Design review of a minibinder against a YlbF family regulator

Target, a YlbF family regulator: MNLEIYVGEIDERARELGNALARTDEYRALRQAIDAADKDRELVELRNRIHELETEIETSIRAGGEPDEDITKVYTELTEELQTKSGFQQLISAQANFEKVMFKVNETVTKGIEEGGDSRIILSS

Starting binder, 69 residues: SEEEERALREIIKNASNLTASELKEVLREKFPKQSEKQLQLVFIEFVRSLRNGMDREDVLEKLIEIFNS

Modelled complex:
Amino acid sequence: MNLEIYVGEIDERARELGNALARTDEYRALRQAIDAADKDRELVELRNRIHELETEIETSIRAGGEPDEDITKVYTELTEELQTKSGFQQLISAQANFEKVMFKVNETVTKGIEEGGDSRIILSS
Amino acid sequence: SEEEERALREIIKNASNLTASELKEVLREKFPKQSEKQLQLVFIEFVRSLRNGMDREDVLEKLIEIFNS
Repeated sequence: MNLEIYVGEIDERARELGNALARTDEYRALRQAIDAADKDRELVELRNRIHELETEIETSIRAGGEPDEDITKVYTELTEELQTKSGFQQLISAQANFEKVMFKVNETVTKGIEEGGDSRIILSS
Repeated sequence: SEEEERALREIIKNASNLTASELKEVLREKFPKQSEKQLQLVFIEFVRSLRNGMDREDVLEKLIEIFNS
């Protein structure tokens, strides 16, 4: 059995779709937001610090201990600080907009599967 | 429980309007039978999932799993 022949055609069409998605305003905005966030030292350091605190708190709890109250307070404060950063809000908004595009793509793929199956399956009835 | 699942769905639906501190307080208020350790784990997973843009049903399943662990 050689599924690679059939997957090759689907792979080619998926690549063409990806190329089209990359040219949407939604993807370009997401790309800009990611690049801006990666260049924002304060934002990167804040996200890294939050991740470190999450790991420390989770590890302590799962090991049966109790996390330091000061650490959990700082985690909450930094999370709120992150929520106020324009670079973070821009990233979240751009992610949401692109997800709407992907939702519609998935919807269209589903319709295409239904149409392809119906036209071939229903011919005998 | 079904009541806890319904409460989680409501919180997830409104989460974008809550600060981290407000979310922590809502979780404590709505889930008084859960231990503080379980509430802390749910709080962290909730915040992290929202930060990473996870699908709401996936978030719900993760949070329920923590409450059942």

All structures and binding effects described here come from computation, not from measurement.

The first variant, K24A, came out behind the starting design in the prediction. K24, in the binder's second helix, had only grazed target T72 and T76, and alanine made no lasting contact. A hydrogen bond from binder K37 to the backbone of target G65 also disappeared, so the cost may have been partly indirect.

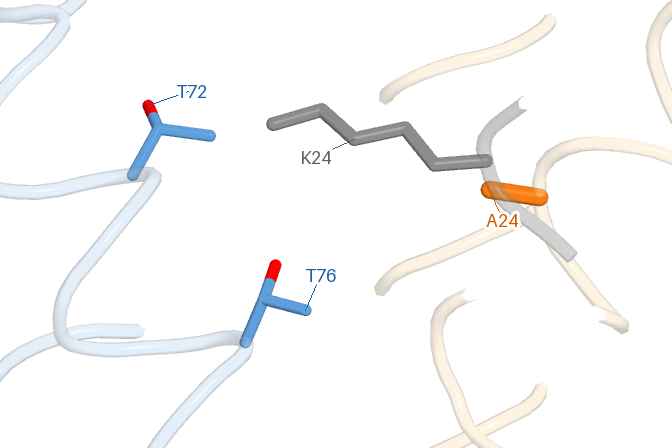
K24A beside target T72 and T76, with the old side chain in gray, the new one in orange and target residues in blue. Dashes in these pictures mark polar contacts in a single prediction; the text goes by what most predictions agree on, which may be fewer bonds.

With S16Y/Q40M, predicted affinity increased. In the binder's first helix, S16 had made no steady contact, whereas tyrosine packed against target I92. In the third helix, Q40 had rested on target I61, and methionine extended that contact to I57 and T72. Binder K24 also gained a hydrogen bond to target T76, and the backbone of binder L18 gained one to target Q83. Better coverage of nonpolar surface probably helped, though neither replacement could be credited alone. This variant became the parent sequence.

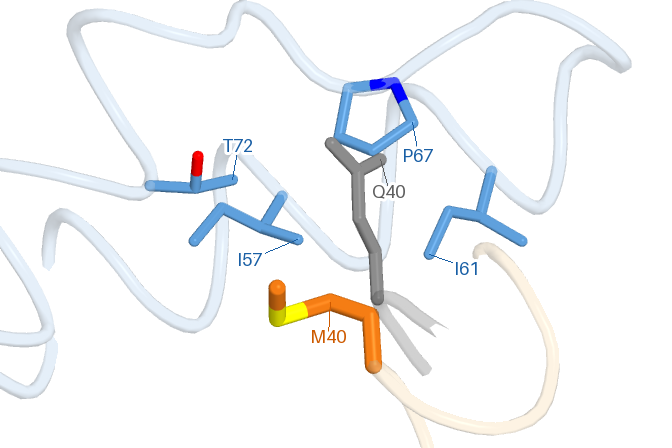
Q40M with target I57, I61, P67 and T72.

L18E/D55T, both in binder loops, fell behind that parent sequence in the prediction. Glutamate kept the backbone hydrogen bond from position 18 to target Q83, and threonine removed a negative charge near target E99. Relieving that repulsion might have been expected to help, so the contacts did not explain the loss.

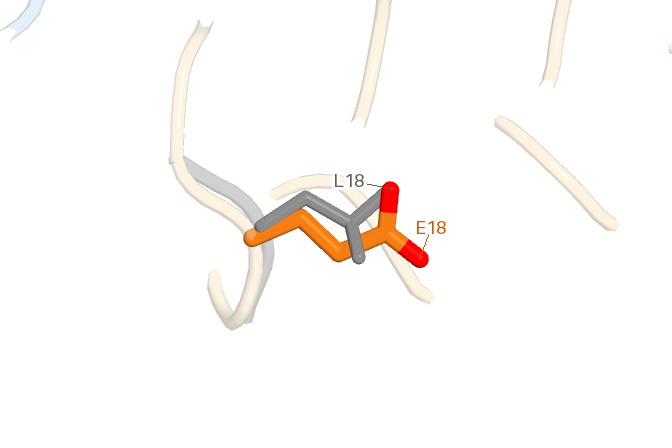
L18E, with no target residue near enough to draw.

L50F left predicted affinity about the same. Leucine and phenylalanine at this third-helix position both merely brushed target I92 and Q95. Binder Y16 picked up a hydrogen bond to target E99 without evident benefit, and the replacement was not kept.

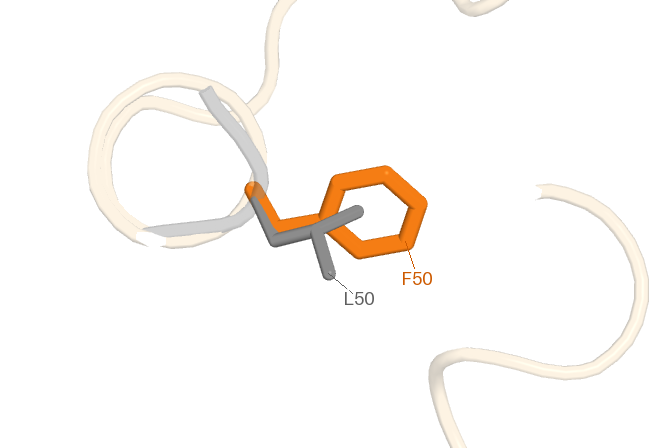
L50F, with no target residue within drawing range.

Predicted affinity decreased with R51A. Binder R51, in the third helix, had formed a salt bridge with target E54 and packed against L82 and F88, although it lay near the like-charged target R47. Alanine offered only a backbone hydrogen bond to that target arginine. The lost charge pairing and packing apparently outweighed both the relief from repulsion and the contacts gained by binder V47 and G53.

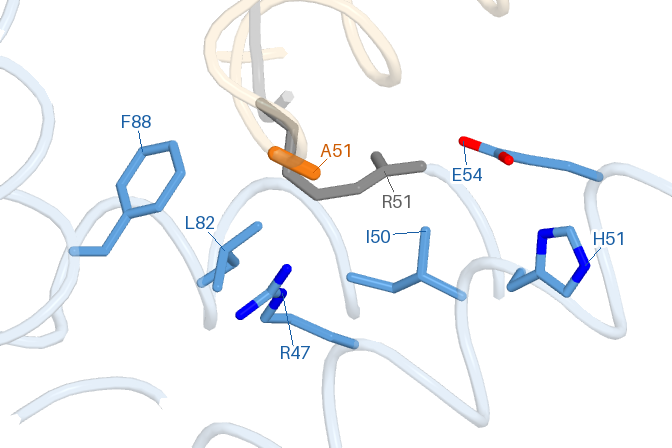
R51A with target R47, I50, H51, E54, L82 and F88.

L18E/F43R came out far behind in the prediction. Binder F43, in the third helix, had packed against target Y75, and arginine traded this aromatic contact for a hydrogen bond to target T79. Position 18 lost its backbone bond to target Q83. Binder L50 gained some packing, but binder Y16, T19 and A20 lost theirs on target I92, E80 and T79, respectively, suggesting a wider shift of the interface.

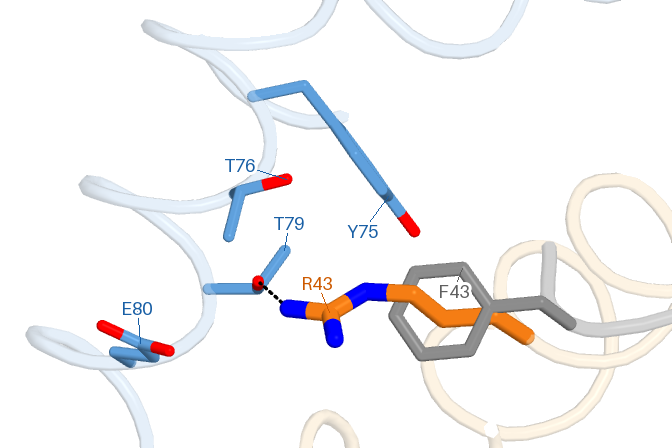
F43R with target Y75, T76, T79 and E80.

For Y16F/V47G, predicted affinity decreased. Phenylalanine still packed against target I92, but glycine gave up the contact between binder V47 and target T79. Glycine also tends to destabilize a helix, here the third, which made it the likelier cause, though the two replacements were not separated.

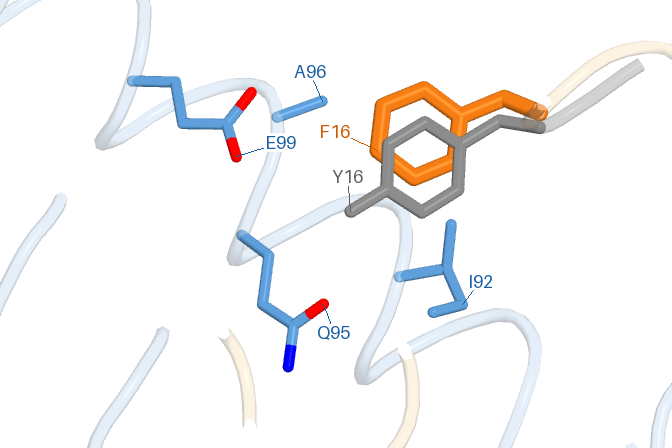
Y16F with target I92, Q95, A96 and E99.

A20M/R48M brought a large decrease in predicted affinity. In the parent sequence, A20 of the second helix sat against target T79 and E80, with a backbone hydrogen bond to Q83, while R48 of the third helix formed salt bridges with target E54 and E58. The variant could not be placed on the target with confidence, so its contacts were unknown. Crowding at position 20 and loss of charge at position 48 were both plausible causes.

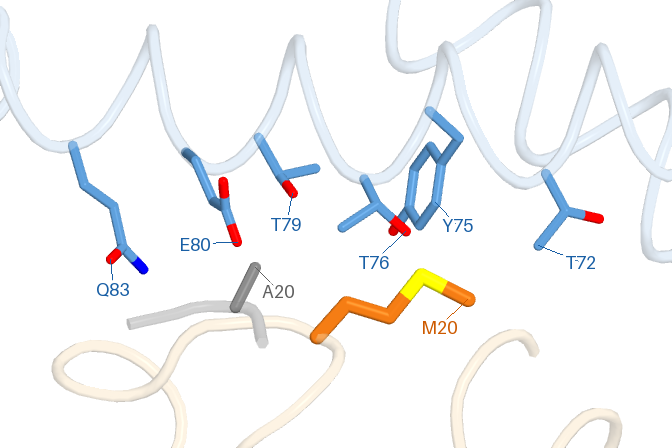
A20M with target T72, Y75, T76, T79, E80 and Q83.

K37M came out behind in the prediction. Binder K37, in the third helix, had packed against target I61 and E66 and hydrogen bonded to the backbone of G64 and G65 in a target loop. Methionine kept the packing and added target P67, but could not donate those bonds. The loop's exposed backbone seemed to need the lysine's amino group more than extra nonpolar contact.

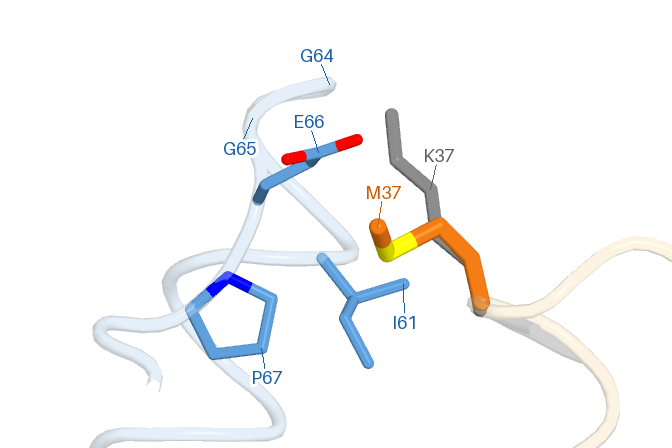
K37M with target I61, G64, G65, E66 and P67.

The double replacement F43L/R51L lowered predicted affinity. Binder L43 still touched target Y75, and binder L51 packed against target R47, L82 and F88, but the salt bridge to target E54 was gone. Binder T19 and A20 also lost packing, while M40 and L50 gained some. Taken with R51A, this suggested that position 51 needed charge as well as bulk, although F43L may have contributed.

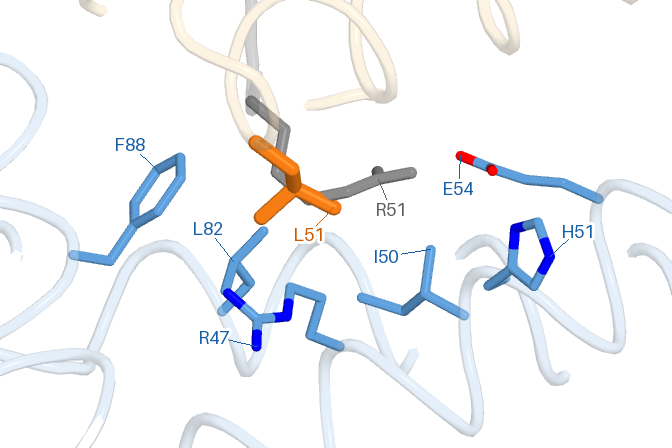
R51L with target R47, I50, H51, E54, L82 and F88.

When A20R was tried, predicted affinity decreased. Arginine kept alanine's packing on target T79 and E80, and both packed against and hydrogen bonded to Q83. Elsewhere, however, binder Y16 lost target I92, L18 lost its bond to target Q83, and R56 in the fourth helix lost a salt bridge to target E99. A long side chain at this close approach probably nudged the binder out of position.

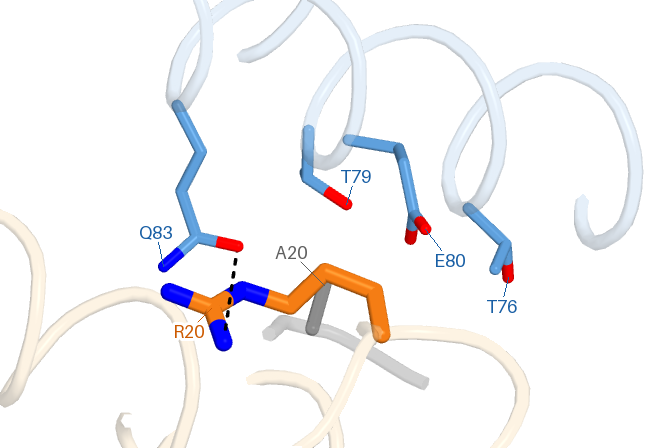
A20R with target T76, T79, E80 and Q83.

S49F came out ahead in the prediction. Neither serine nor phenylalanine at this third-helix position made steady contact with the target. Nearby, binder V47 gained packing on target Y75, and binder R51 exchanged target F88 for I50 and formed a backbone hydrogen bond to target R47. The phenylalanine may have acted indirectly, by changing how the helix sat. The parent sequence now carried S16Y/Q40M/S49F.

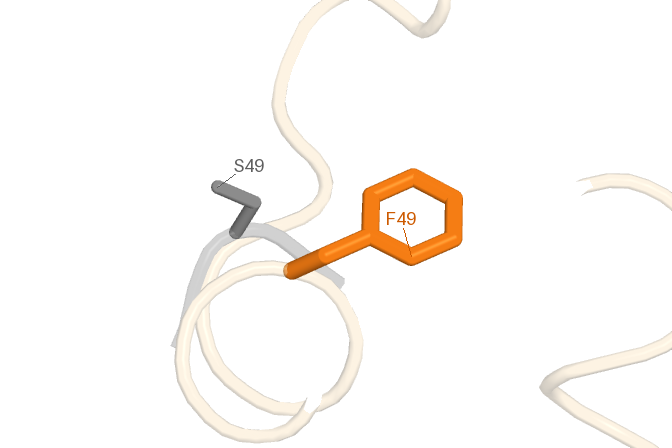
S49F, with no target residue close enough to show.

D55T alone reduced predicted affinity relative to the new parent sequence. Neither residue at this binder loop position held a steady target contact, so the interface offered no explanation. Aspartate often stabilizes the start of a helix and may have done so for the fourth.

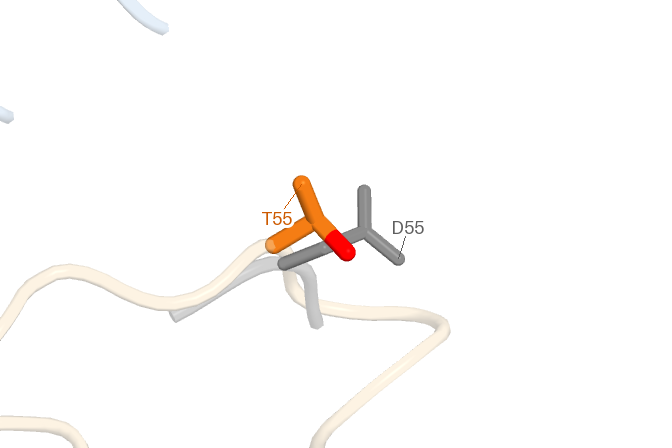
D55T, with no target residue near enough to draw.

L18E/F43R was repeated on this parent sequence, and predicted affinity dropped sharply. Binder R43 hydrogen bonded to target T76 instead of packing on Y75, and E18 lost touch with the target. Binder T19, A20 and S21 all lost contacts with target E80, for which new packing by binder Y16 and M40 evidently did not compensate.

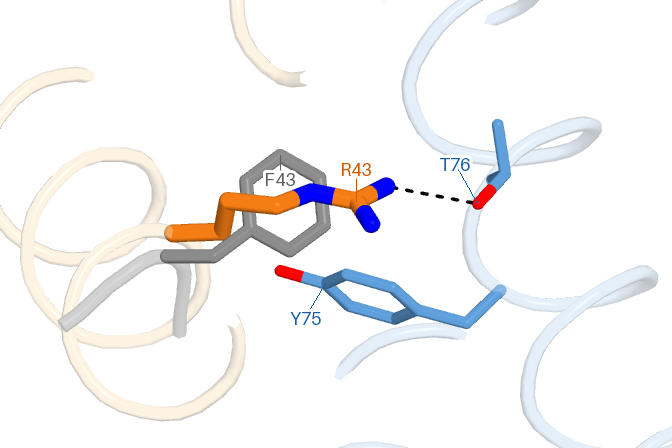
F43R with target Y75 and T76.

On its own, L18E finished far behind in the prediction. Its backbone bond to target Q83 survived, and the only contact lost was the packing of binder R48 on target E54, which hardly accounted for so large an effect. Leucine may have anchored the loop within the binder, a role poorly suited to a charged residue. This replacement could have explained much of the loss in the pairs containing it.

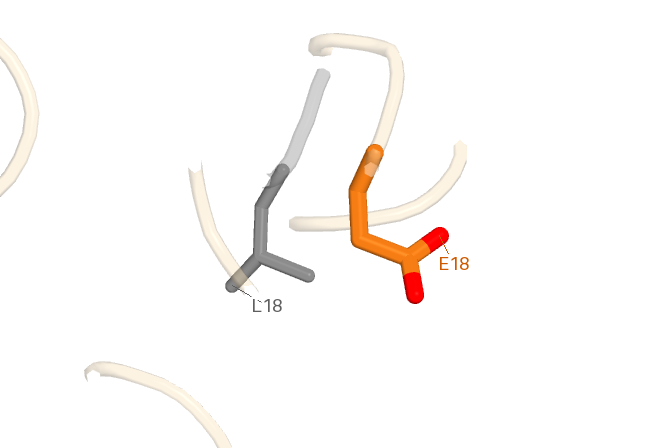
L18E, with no target residue within drawing range.

Predicted affinity decreased for F43R/R56Q. Binder R43 again left target Y75 for a hydrogen bond to T76, and glutamine at position 56 gave up the salt bridge to target E99. Binder K24 lost its own bond to T76, perhaps displaced by the arginine, while binder V47 and T19 lost packing on target Y75 and E80, respectively. The cost could not be divided between the replacements.

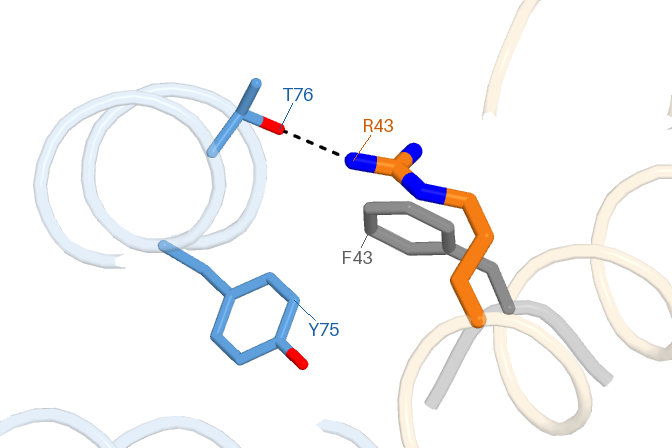
F43R, from the F43R/R56Q variant, with target Y75 and T76.

F43R/D55T came out a long way behind in the prediction. Binder T55 made no steady contact, and R43 once more bonded to target T76, with binder K24 losing that partner and V47 losing target Y75. Binder R48 lost packing on target E54, although Y16 and M40 gained contacts. The decrease was larger than for D55T alone, suggesting that arginine was a poor substitute for the aromatic ring.

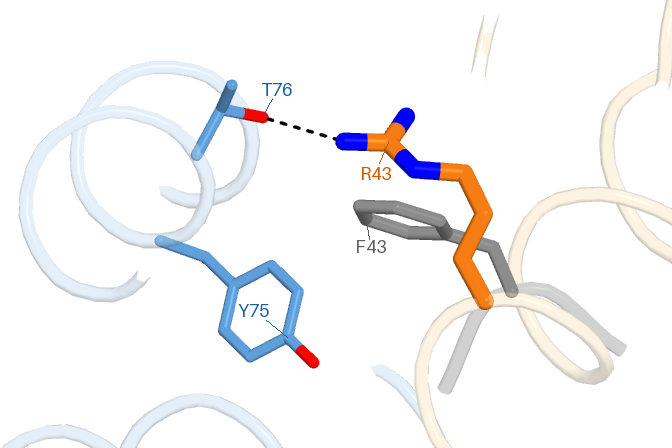
F43R, from the F43R/D55T variant, with target Y75 and T76.

A7I/S21T came out roughly level in the prediction. Position 7, in the binder's first helix, stayed clear of the target. Threonine at position 21, in the second helix, preserved serine's backbone and side-chain hydrogen bonds to target E80, as suited another small hydroxyl residue. Neither replacement was kept.

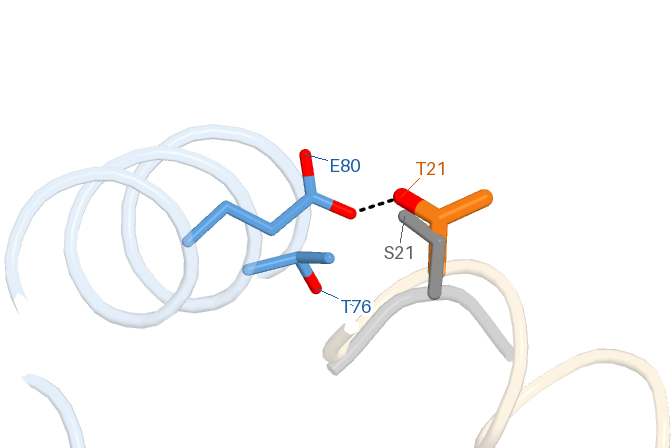
S21T with target T76 and E80.

The best design was S16Y/Q40M/S49F, which came out far ahead of the starting binder in the prediction and had a confidently modelled interface.

Its sequence: SEEEERALREIIKNAYNLTASELKEVLREKFPKQSEKQLMLVFIEFVRFLRNGMDREDVLEKLIEIFNS

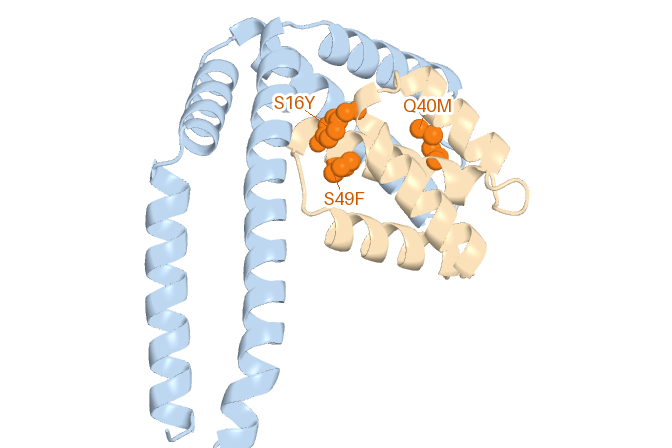
The whole final complex, with the target in pale blue, the binder in pale orange and the side chains that differ from the start as orange spheres.

Overall, the predictions favored a third binder helix that laid nonpolar side chains, M40, L41, F43, I44 and V47, along the target surface formed by I57, I61, Y75 and T79. Around that patch they favored positive charges: binder K37 for the backbone of target G64 and G65, R48 for target E54 and E58, and R51 for target E54. Target E80 and Q83 were best met by the binder's backbone, a small residue at position 20 and a hydroxyl at 21, with binder K24 bonding to target T76. Binder Y16 on target I92 and R56 opposite target E99 completed the interface, though support for positions 16, 40, 43, 47, 48 and 56 came only from paired replacements.

The predictions also favored binder L18, F49 and D55, whose side chains made no steady target contact. They argued against a negative charge at binder position 18, a long side chain at 20, removal of the positive charge at 24, 37 or 51 and, less directly, arginine at 43 or glycine at 47.